Researcher: A methionine in a target loop sits among residues from the nanobody's framework and all three CDRs. The target is an HTH lacI-type domain-containing protein from Mesorhizobium.

Its sequence is: MAFEAALGMERLCTIREIAEKAELGAATVHRALKNSREIRPETRRLVLDTVCRLNEEKIARAARSVGG

The starting nanobody is: QWQLVESGGGLVQAGGSLRLSCTASGFTVSDNAVGWYRQTAGNEREWVAFIYGGVLIRYADSVKGRFTISRDNAKNTVYLQMNSLKPEDTAVYYCAAREISDTYELHWGQGTPVTVSS

Structure prediction before any mutation:
């Protein structure tokens, strides 16, 4: 359980970062996050999983730092 | 230009509920990350919740299960339903928004104060 899962949206990965990690186009990522019906459910799941993974990496990095 | 206007704050008894509203202009809430922060005197702003797009919703651990963020796209408004309020939830609540294409910068509202009394 990540007790620092509470990092805010100022640390949320960018669309570019999600697209690179998921190997998808930026427009596809944007549409997946908007819950567009043009996006297959598995692609949306991949995008959401990628967001979660990147966010967890940012949380883990922040937890190791003595932030102010 | 991006503007955010919060409303719905006030005085409420512990255990009670409030719903905060954040109405946006200059951008569409459904295309951006929009959320809530709070600040007590002498401390930095603390993230509470955000919603991005139609599907990405996250909460701070201290409010999970008690607060619910939601959105009304027709009104370009984001809500924070705060239930089971505790005195430690007392703060000024700020709406914030971020275009997440290439930037980490936040745009802020002016804040709406919430006081939770024992």

How does the binder hold that methionine?

Modeller: Target M9 lies against binder A33, Y37, F50 and L106. Nearby, CDR3 follows the target from R11 to E17, while CDR1 and CDR2 meet the helix end at target L33 and K34. All structures and outcomes here are computed rather than measured, with each effect judged by comparing predicted interfaces. Each design is compared with the template, the best one so far.

Researcher: What does S101W do in CDR3?

Modeller: It makes the design more likely to bind, by the model, and gives us a new template. The serine only brushes target T14, I15 and R16. Tryptophan rests against target I15, A26 and H30 and forms a backbone hydrogen bond with R16. Its broad ring probably covers a helical surface that serine is too small to reach.

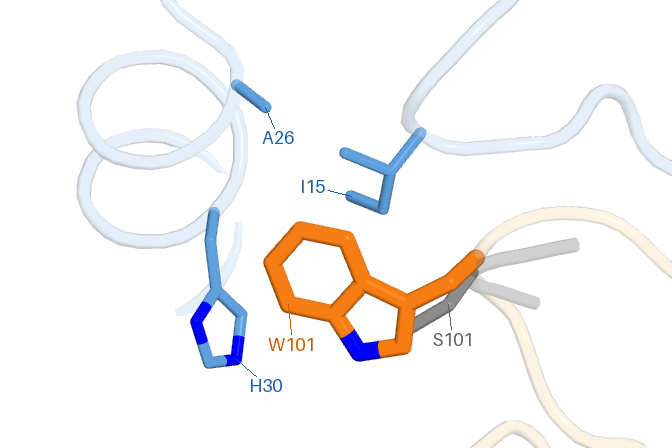
S101W beside target I15, A26 and H30, with the old side chain gray, the new one orange and target residues blue. Throughout, dashed lines are the polar contacts of just the one model drawn; some don't hold up in repeat predictions, and the text doesn't count them.

Researcher: And D102E, next door?

Modeller: The calculation has no real preference, so the template keeps D102. Here the aspartate grazes target T14 and R16, whereas the longer glutamate lies against R16 and forms a salt bridge. Binder V55 loses contact with target L48, which may offset that gain.

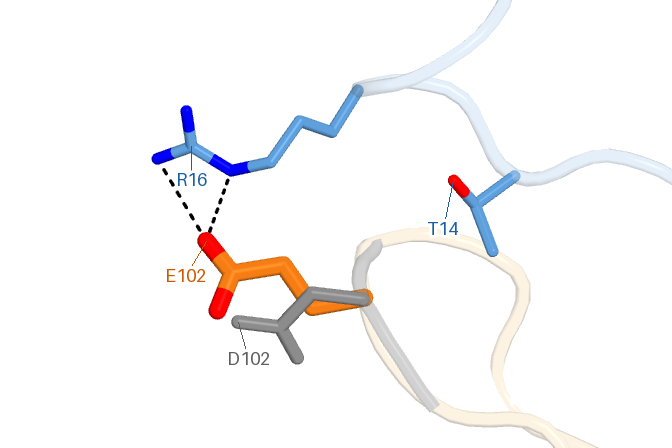
D102E with target T14 and R16.

Researcher: How about V55Y in CDR2?

Modeller: It is about as likely to bind, by the model, and V55 stays. Valine touches target L33, N35 and L48, with a backbone hydrogen bond to L33. Tyrosine still touches L33 and L48 and reaches target R44, but gives up N35 and the hydrogen bond, apparently an even trade.

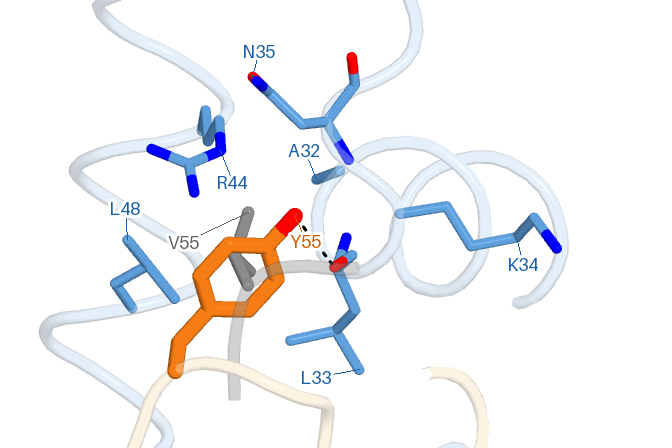
V55Y among target L33, N35, R44 and L48.

Researcher: What happens with A33M, G53L and I100T, one in each CDR?

Modeller: The calculation favors the combination, and all three enter the template. Binder M33 settles against target M9 and L12, which alanine hardly reaches. Binder L53 meets target H30, L33 and K34, where glycine offers no side chain. T100 retains isoleucine's contact and backbone hydrogen bond with target I15. Elsewhere, binder S30 gains a backbone hydrogen bond to target K34, while binder G54 and V55 lose contacts with target L33. Better filling of space is a plausible reason, but no substitution can be credited alone.

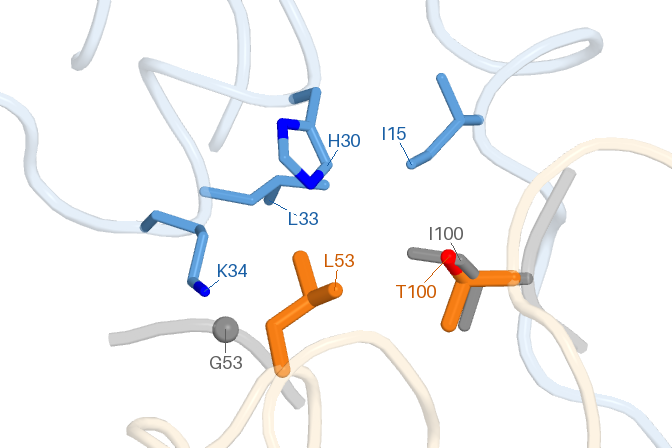
I100T and G53L with target I15, H30, L33 and K34.

Researcher: What about Y104P in CDR3?

Modeller: That design is less likely to bind, by the model. The tyrosine lies along target R11, T14 and E17 and hydrogen bonds to E17 and K58. Proline, lacking both the aromatic ring and the hydroxyl, makes no lasting contact with the target, which probably explains the decline. The template keeps Y104.

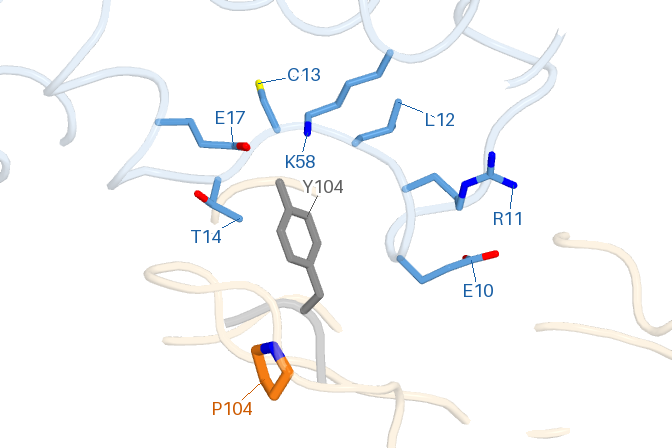
Y104P with target R11, T14, E17 and K58.

Researcher: And Y104R at the same position?

Modeller: It is disfavored by the calculation and set aside. Arginine touches target E10 and T14, hydrogen bonds to the L12 backbone and forms a salt bridge with E17. However, it also brings positive charge close to target K58. A neutral hydroxyl seems better suited to a spot bordered by both an acid and a base.

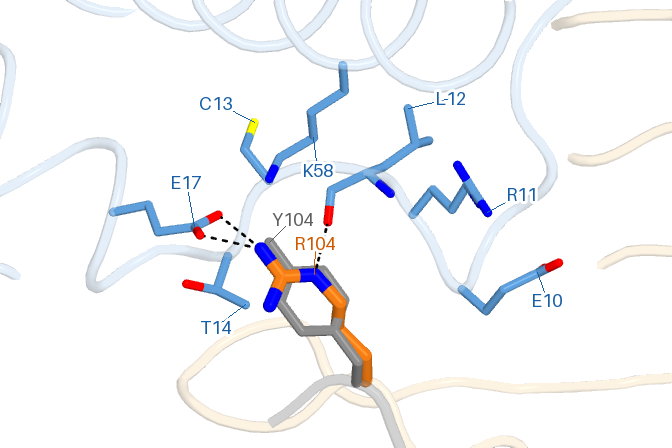
Y104R near target E10, L12, T14, E17 and K58.

Researcher: How do L53P and Y59N fare together in CDR2?

Modeller: By the model, this design is far less likely to bind, and the template stands. Binder L53 normally covers target H30, L33 and K34, while Y59 has no consistent target contact. The variant cannot be placed reliably, so its contacts are unknown. Proline may distort the loop, but its effect cannot be separated from that of Y59N.

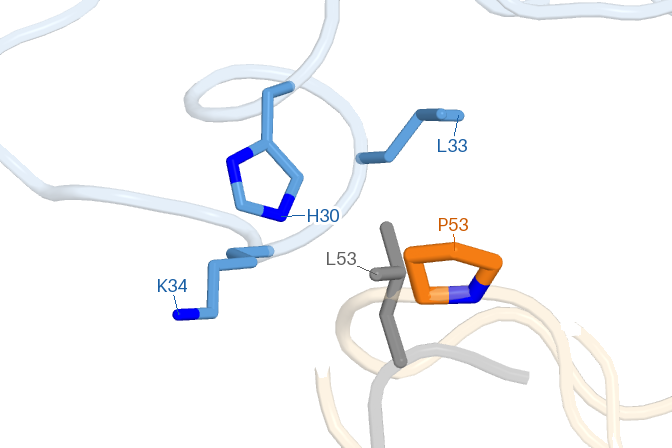
L53P with target H30, L33 and K34.

Researcher: What comes of W101E with D102H in CDR3?

Modeller: The calculation disfavors the pair, and neither is kept. Binder E101 preserves the contact with target I15 and the backbone bond to R16, but loses A26 and H30. In this template D102 forms a salt bridge with target R16, which histidine only skims. Either loss could contribute.

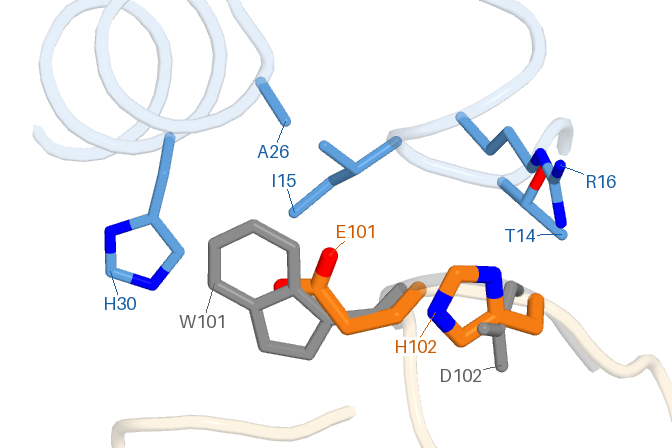
W101E and D102H with target T14, I15, R16, A26 and H30.

Researcher: Suppose M33A in CDR1 comes with W101D and Y104E in CDR3.

Modeller: That design is strongly disfavored by the calculation and is dropped. No dependable arrangement emerges for the complex. The template's side chains cover target M9 and L12, the patch around A26, and the stretch from R11 to E17. Shrinking them all, while adding charges that are costly to bury, plausibly removes too much of the interface.

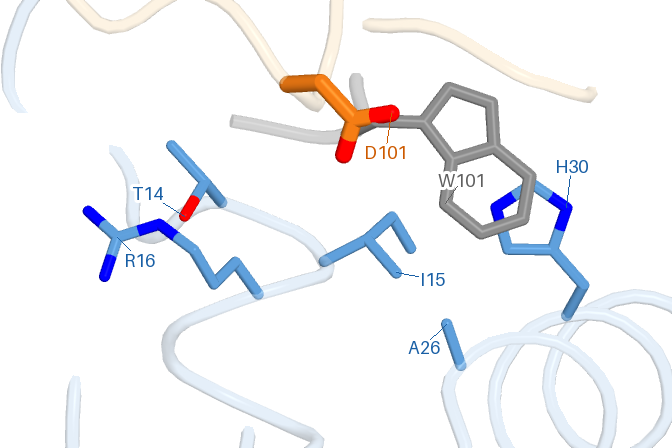
W101D with target I15, R16, A26 and H30.

Researcher: And M33A with W101T?

Modeller: Binding is less likely, by the model, so M33 and W101 remain. Alanine touches target M9 but loses L12. Threonine makes backbone hydrogen bonds with target I15 and R16, yet lacks the ring's packing against I15, A26 and H30. Binder L53 also loses target H30 and K34. Backbone pairing apparently cannot make up for the missing bulk, though each substitution's share is unclear.

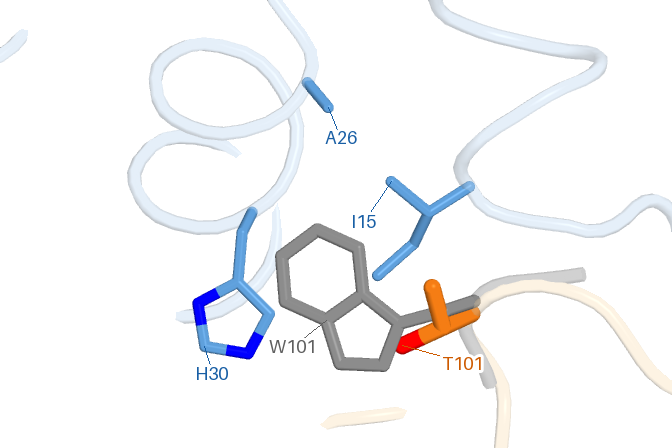
W101T beside target I15, A26 and H30.

Researcher: What does L106I do in CDR3?

Modeller: The calculation rates it about level with the template, which keeps leucine. Both isomers sit against target M9 and E10, so this position seems to tolerate different branching. Elsewhere, binder W47 gains contact with target A6 and binder F50 loses target M9.

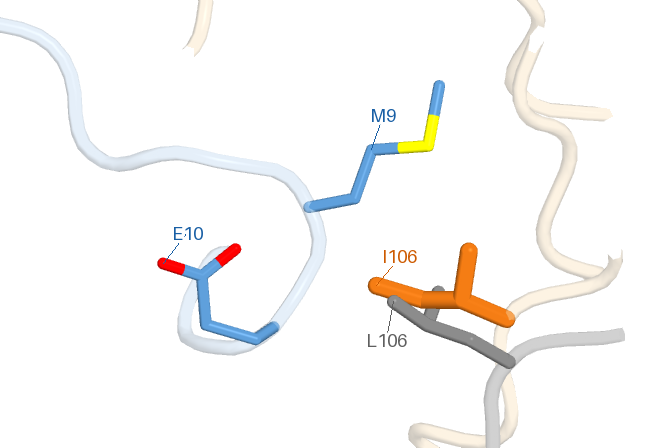
L106I with target M9 and E10.

Researcher: How about R58P in CDR2 with L106F?

Modeller: The pair is much less likely to bind, by the model, and is not carried forward. In the template, binder R58 touches target F3 and E4 and hydrogen bonds to the F3 backbone, while L106 meets target M9 and E10. The variant's placement is too uncertain to read contacts from. Proline could disturb the binder's backbone, or phenylalanine could crowd M9.

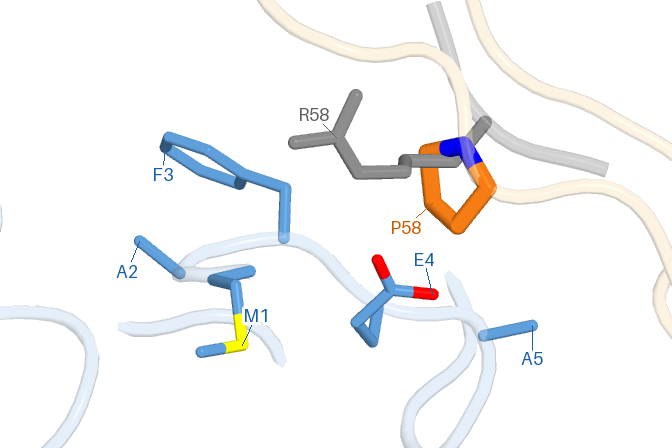
R58P, with the variant laid onto the earlier design's pose, near target F3 and E4.

Researcher: What about S30D in CDR1 and G54D in CDR2?

Modeller: This design is favored by the calculation and becomes the template. Binder D30 keeps serine's backbone hydrogen bond to target K34 and adds a salt bridge. Where glycine has no stable contact, D54 also pairs with K34 and makes a backbone hydrogen bond with target L33. Binder D31 exchanges its own K34 salt bridge for a hydrogen bond to target H30, which binder L53 stops touching. Flanking the lysine with acids seems to suit this helix end, although neither substitution is tested alone.

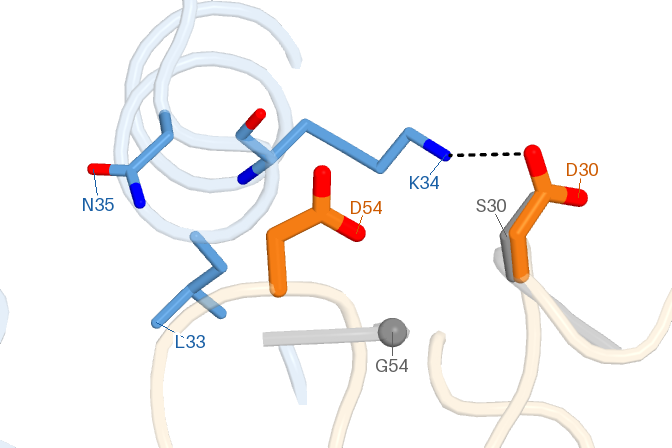
G54D and S30D, with the old binder laid onto the new pose, beside target L33, K34 and N35.

Researcher: How does Y104I compare?

Modeller: By the model it is less likely to bind, and tyrosine stays. Isoleucine retains only the contact with target E10, losing R11, T14 and the hydrogen bonds to E17 and K58. Taken with proline and arginine, this suggests that the position needs both reach and an uncharged polar tip.

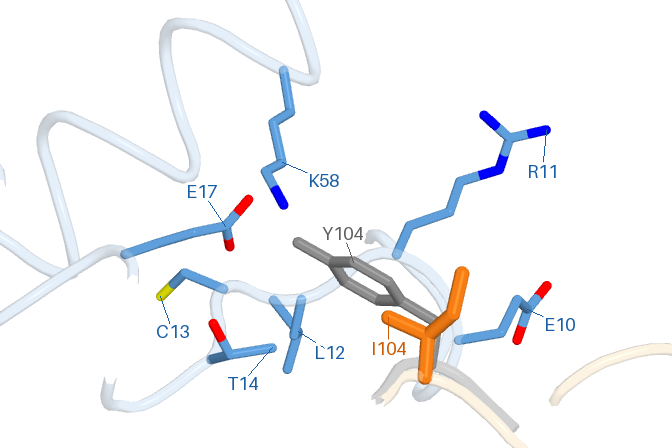
Y104I with target E10, R11, T14, E17 and K58.

Researcher: And D102T together with Y104W?

Modeller: The calculation disfavors them heavily, leaving the template unchanged. Threonine removes the charge that pairs with target R16, and tryptophan lacks the hydroxyl that bonds to target E17 and K58. These are only possible causes, since the model finds no trustworthy position for this variant.

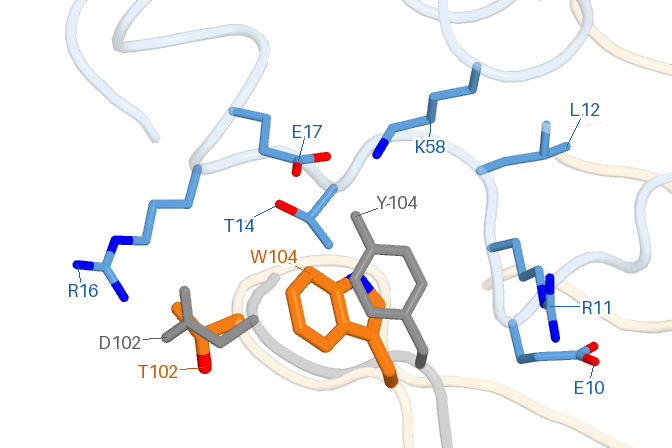
Y104W and D102T with target R11, T14, R16, E17 and K58.

Researcher: What does F50D do in CDR2?

Modeller: The design is more likely to bind, by the model, and takes over as the template. Phenylalanine touches target G8, M9 and L12, whereas aspartate touches only M9. Binder R58 now lies against target L12 and hydrogen bonds to the L7 backbone. Binder L56 gains target V51, while V55 loses target L48. The smaller residue may make room for R58, but the contacts do not clearly explain why an acid suits such a nonpolar spot.

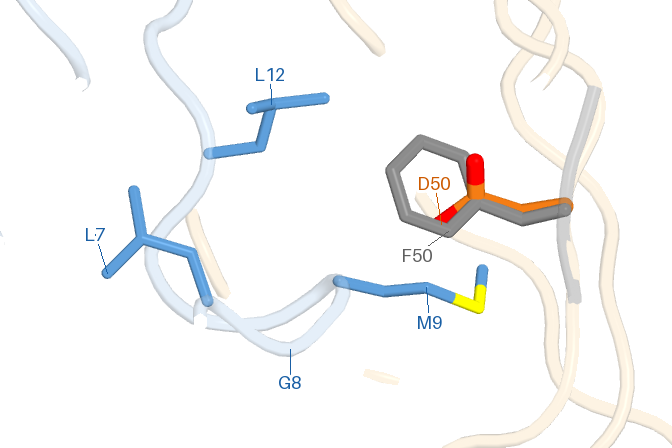
F50D with target L7, G8, M9 and L12.

Researcher: And R58L, also in CDR2?

Modeller: It is disfavored by the calculation, so R58 stays. Leucine keeps the contact with target L12 and adds F3, and binder W47 gains target L7. But leucine's side chain cannot hydrogen bond to the L7 backbone, and that bond may matter more than the added nonpolar contact.

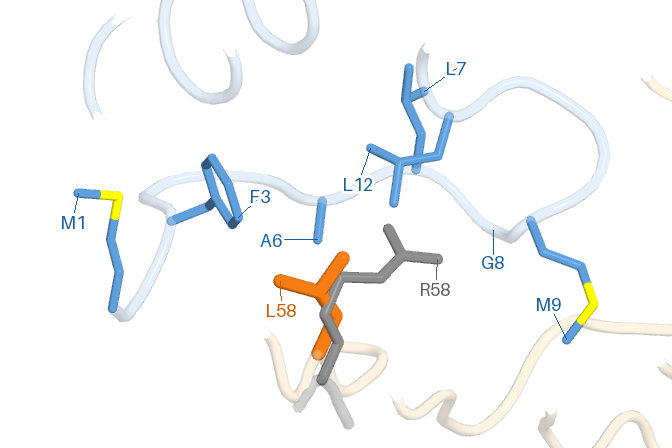
R58L near target F3, L7 and L12.

Researcher: Which design comes out best overall?

Modeller: The one carrying S30D, A33M, F50D, G53L, G54D, I100T and S101W. By the model it is far more likely to bind than the starting nanobody, with moderate confidence in its predicted interface.

Its sequence is: QWQLVESGGGLVQAGGSLRLSCTASGFTVDDNMVGWYRQTAGNEREWVADIYLDVLIRYADSVKGRFTISRDNAKNTVYLQMNSLKPEDTAVYYCAARETWDTYELHWGQGTPVTVSS

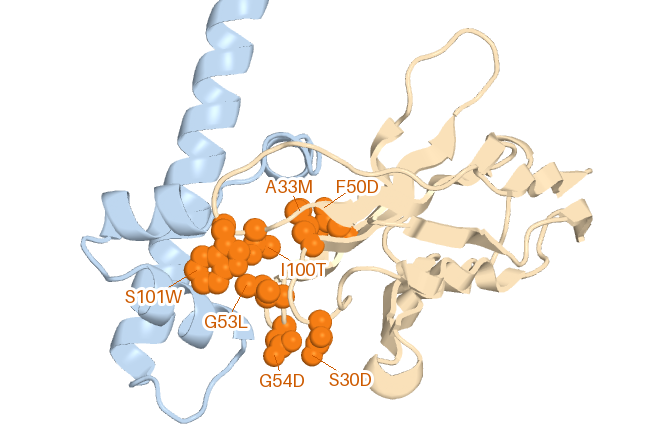
The whole final complex, with the target pale blue, the binder pale orange and side chains that differ from the start as orange spheres.

Researcher: So what does this target want from a binder?

Modeller: The predictions favor a CDR3 that pairs its backbone with target I15 and R16 and lays a large aromatic, W101, across I15, A26 and H30. They favor tyrosine at binder 104, reaching target E17 and K58, and accept either acid at 102 beside target R16.

Around target M9, the preferred design uses binder M33, Y37 and leucine at 106, where isoleucine does about as well. Aspartate is favored over phenylalanine at binder 50, with arginine at 58 reaching the target backbone. At the helix end, binder L53, V55 and L56 cover target L33, and acids at binder 30 and 54 flank target K34. Support for binder positions 30, 33, 53 and 54 comes only from combined substitutions.

The predictions argue against proline, arginine or isoleucine at binder 104, and leucine at 58. They also disfavor the combinations that shrink W101, remove the acid at 102 or put proline into CDR2.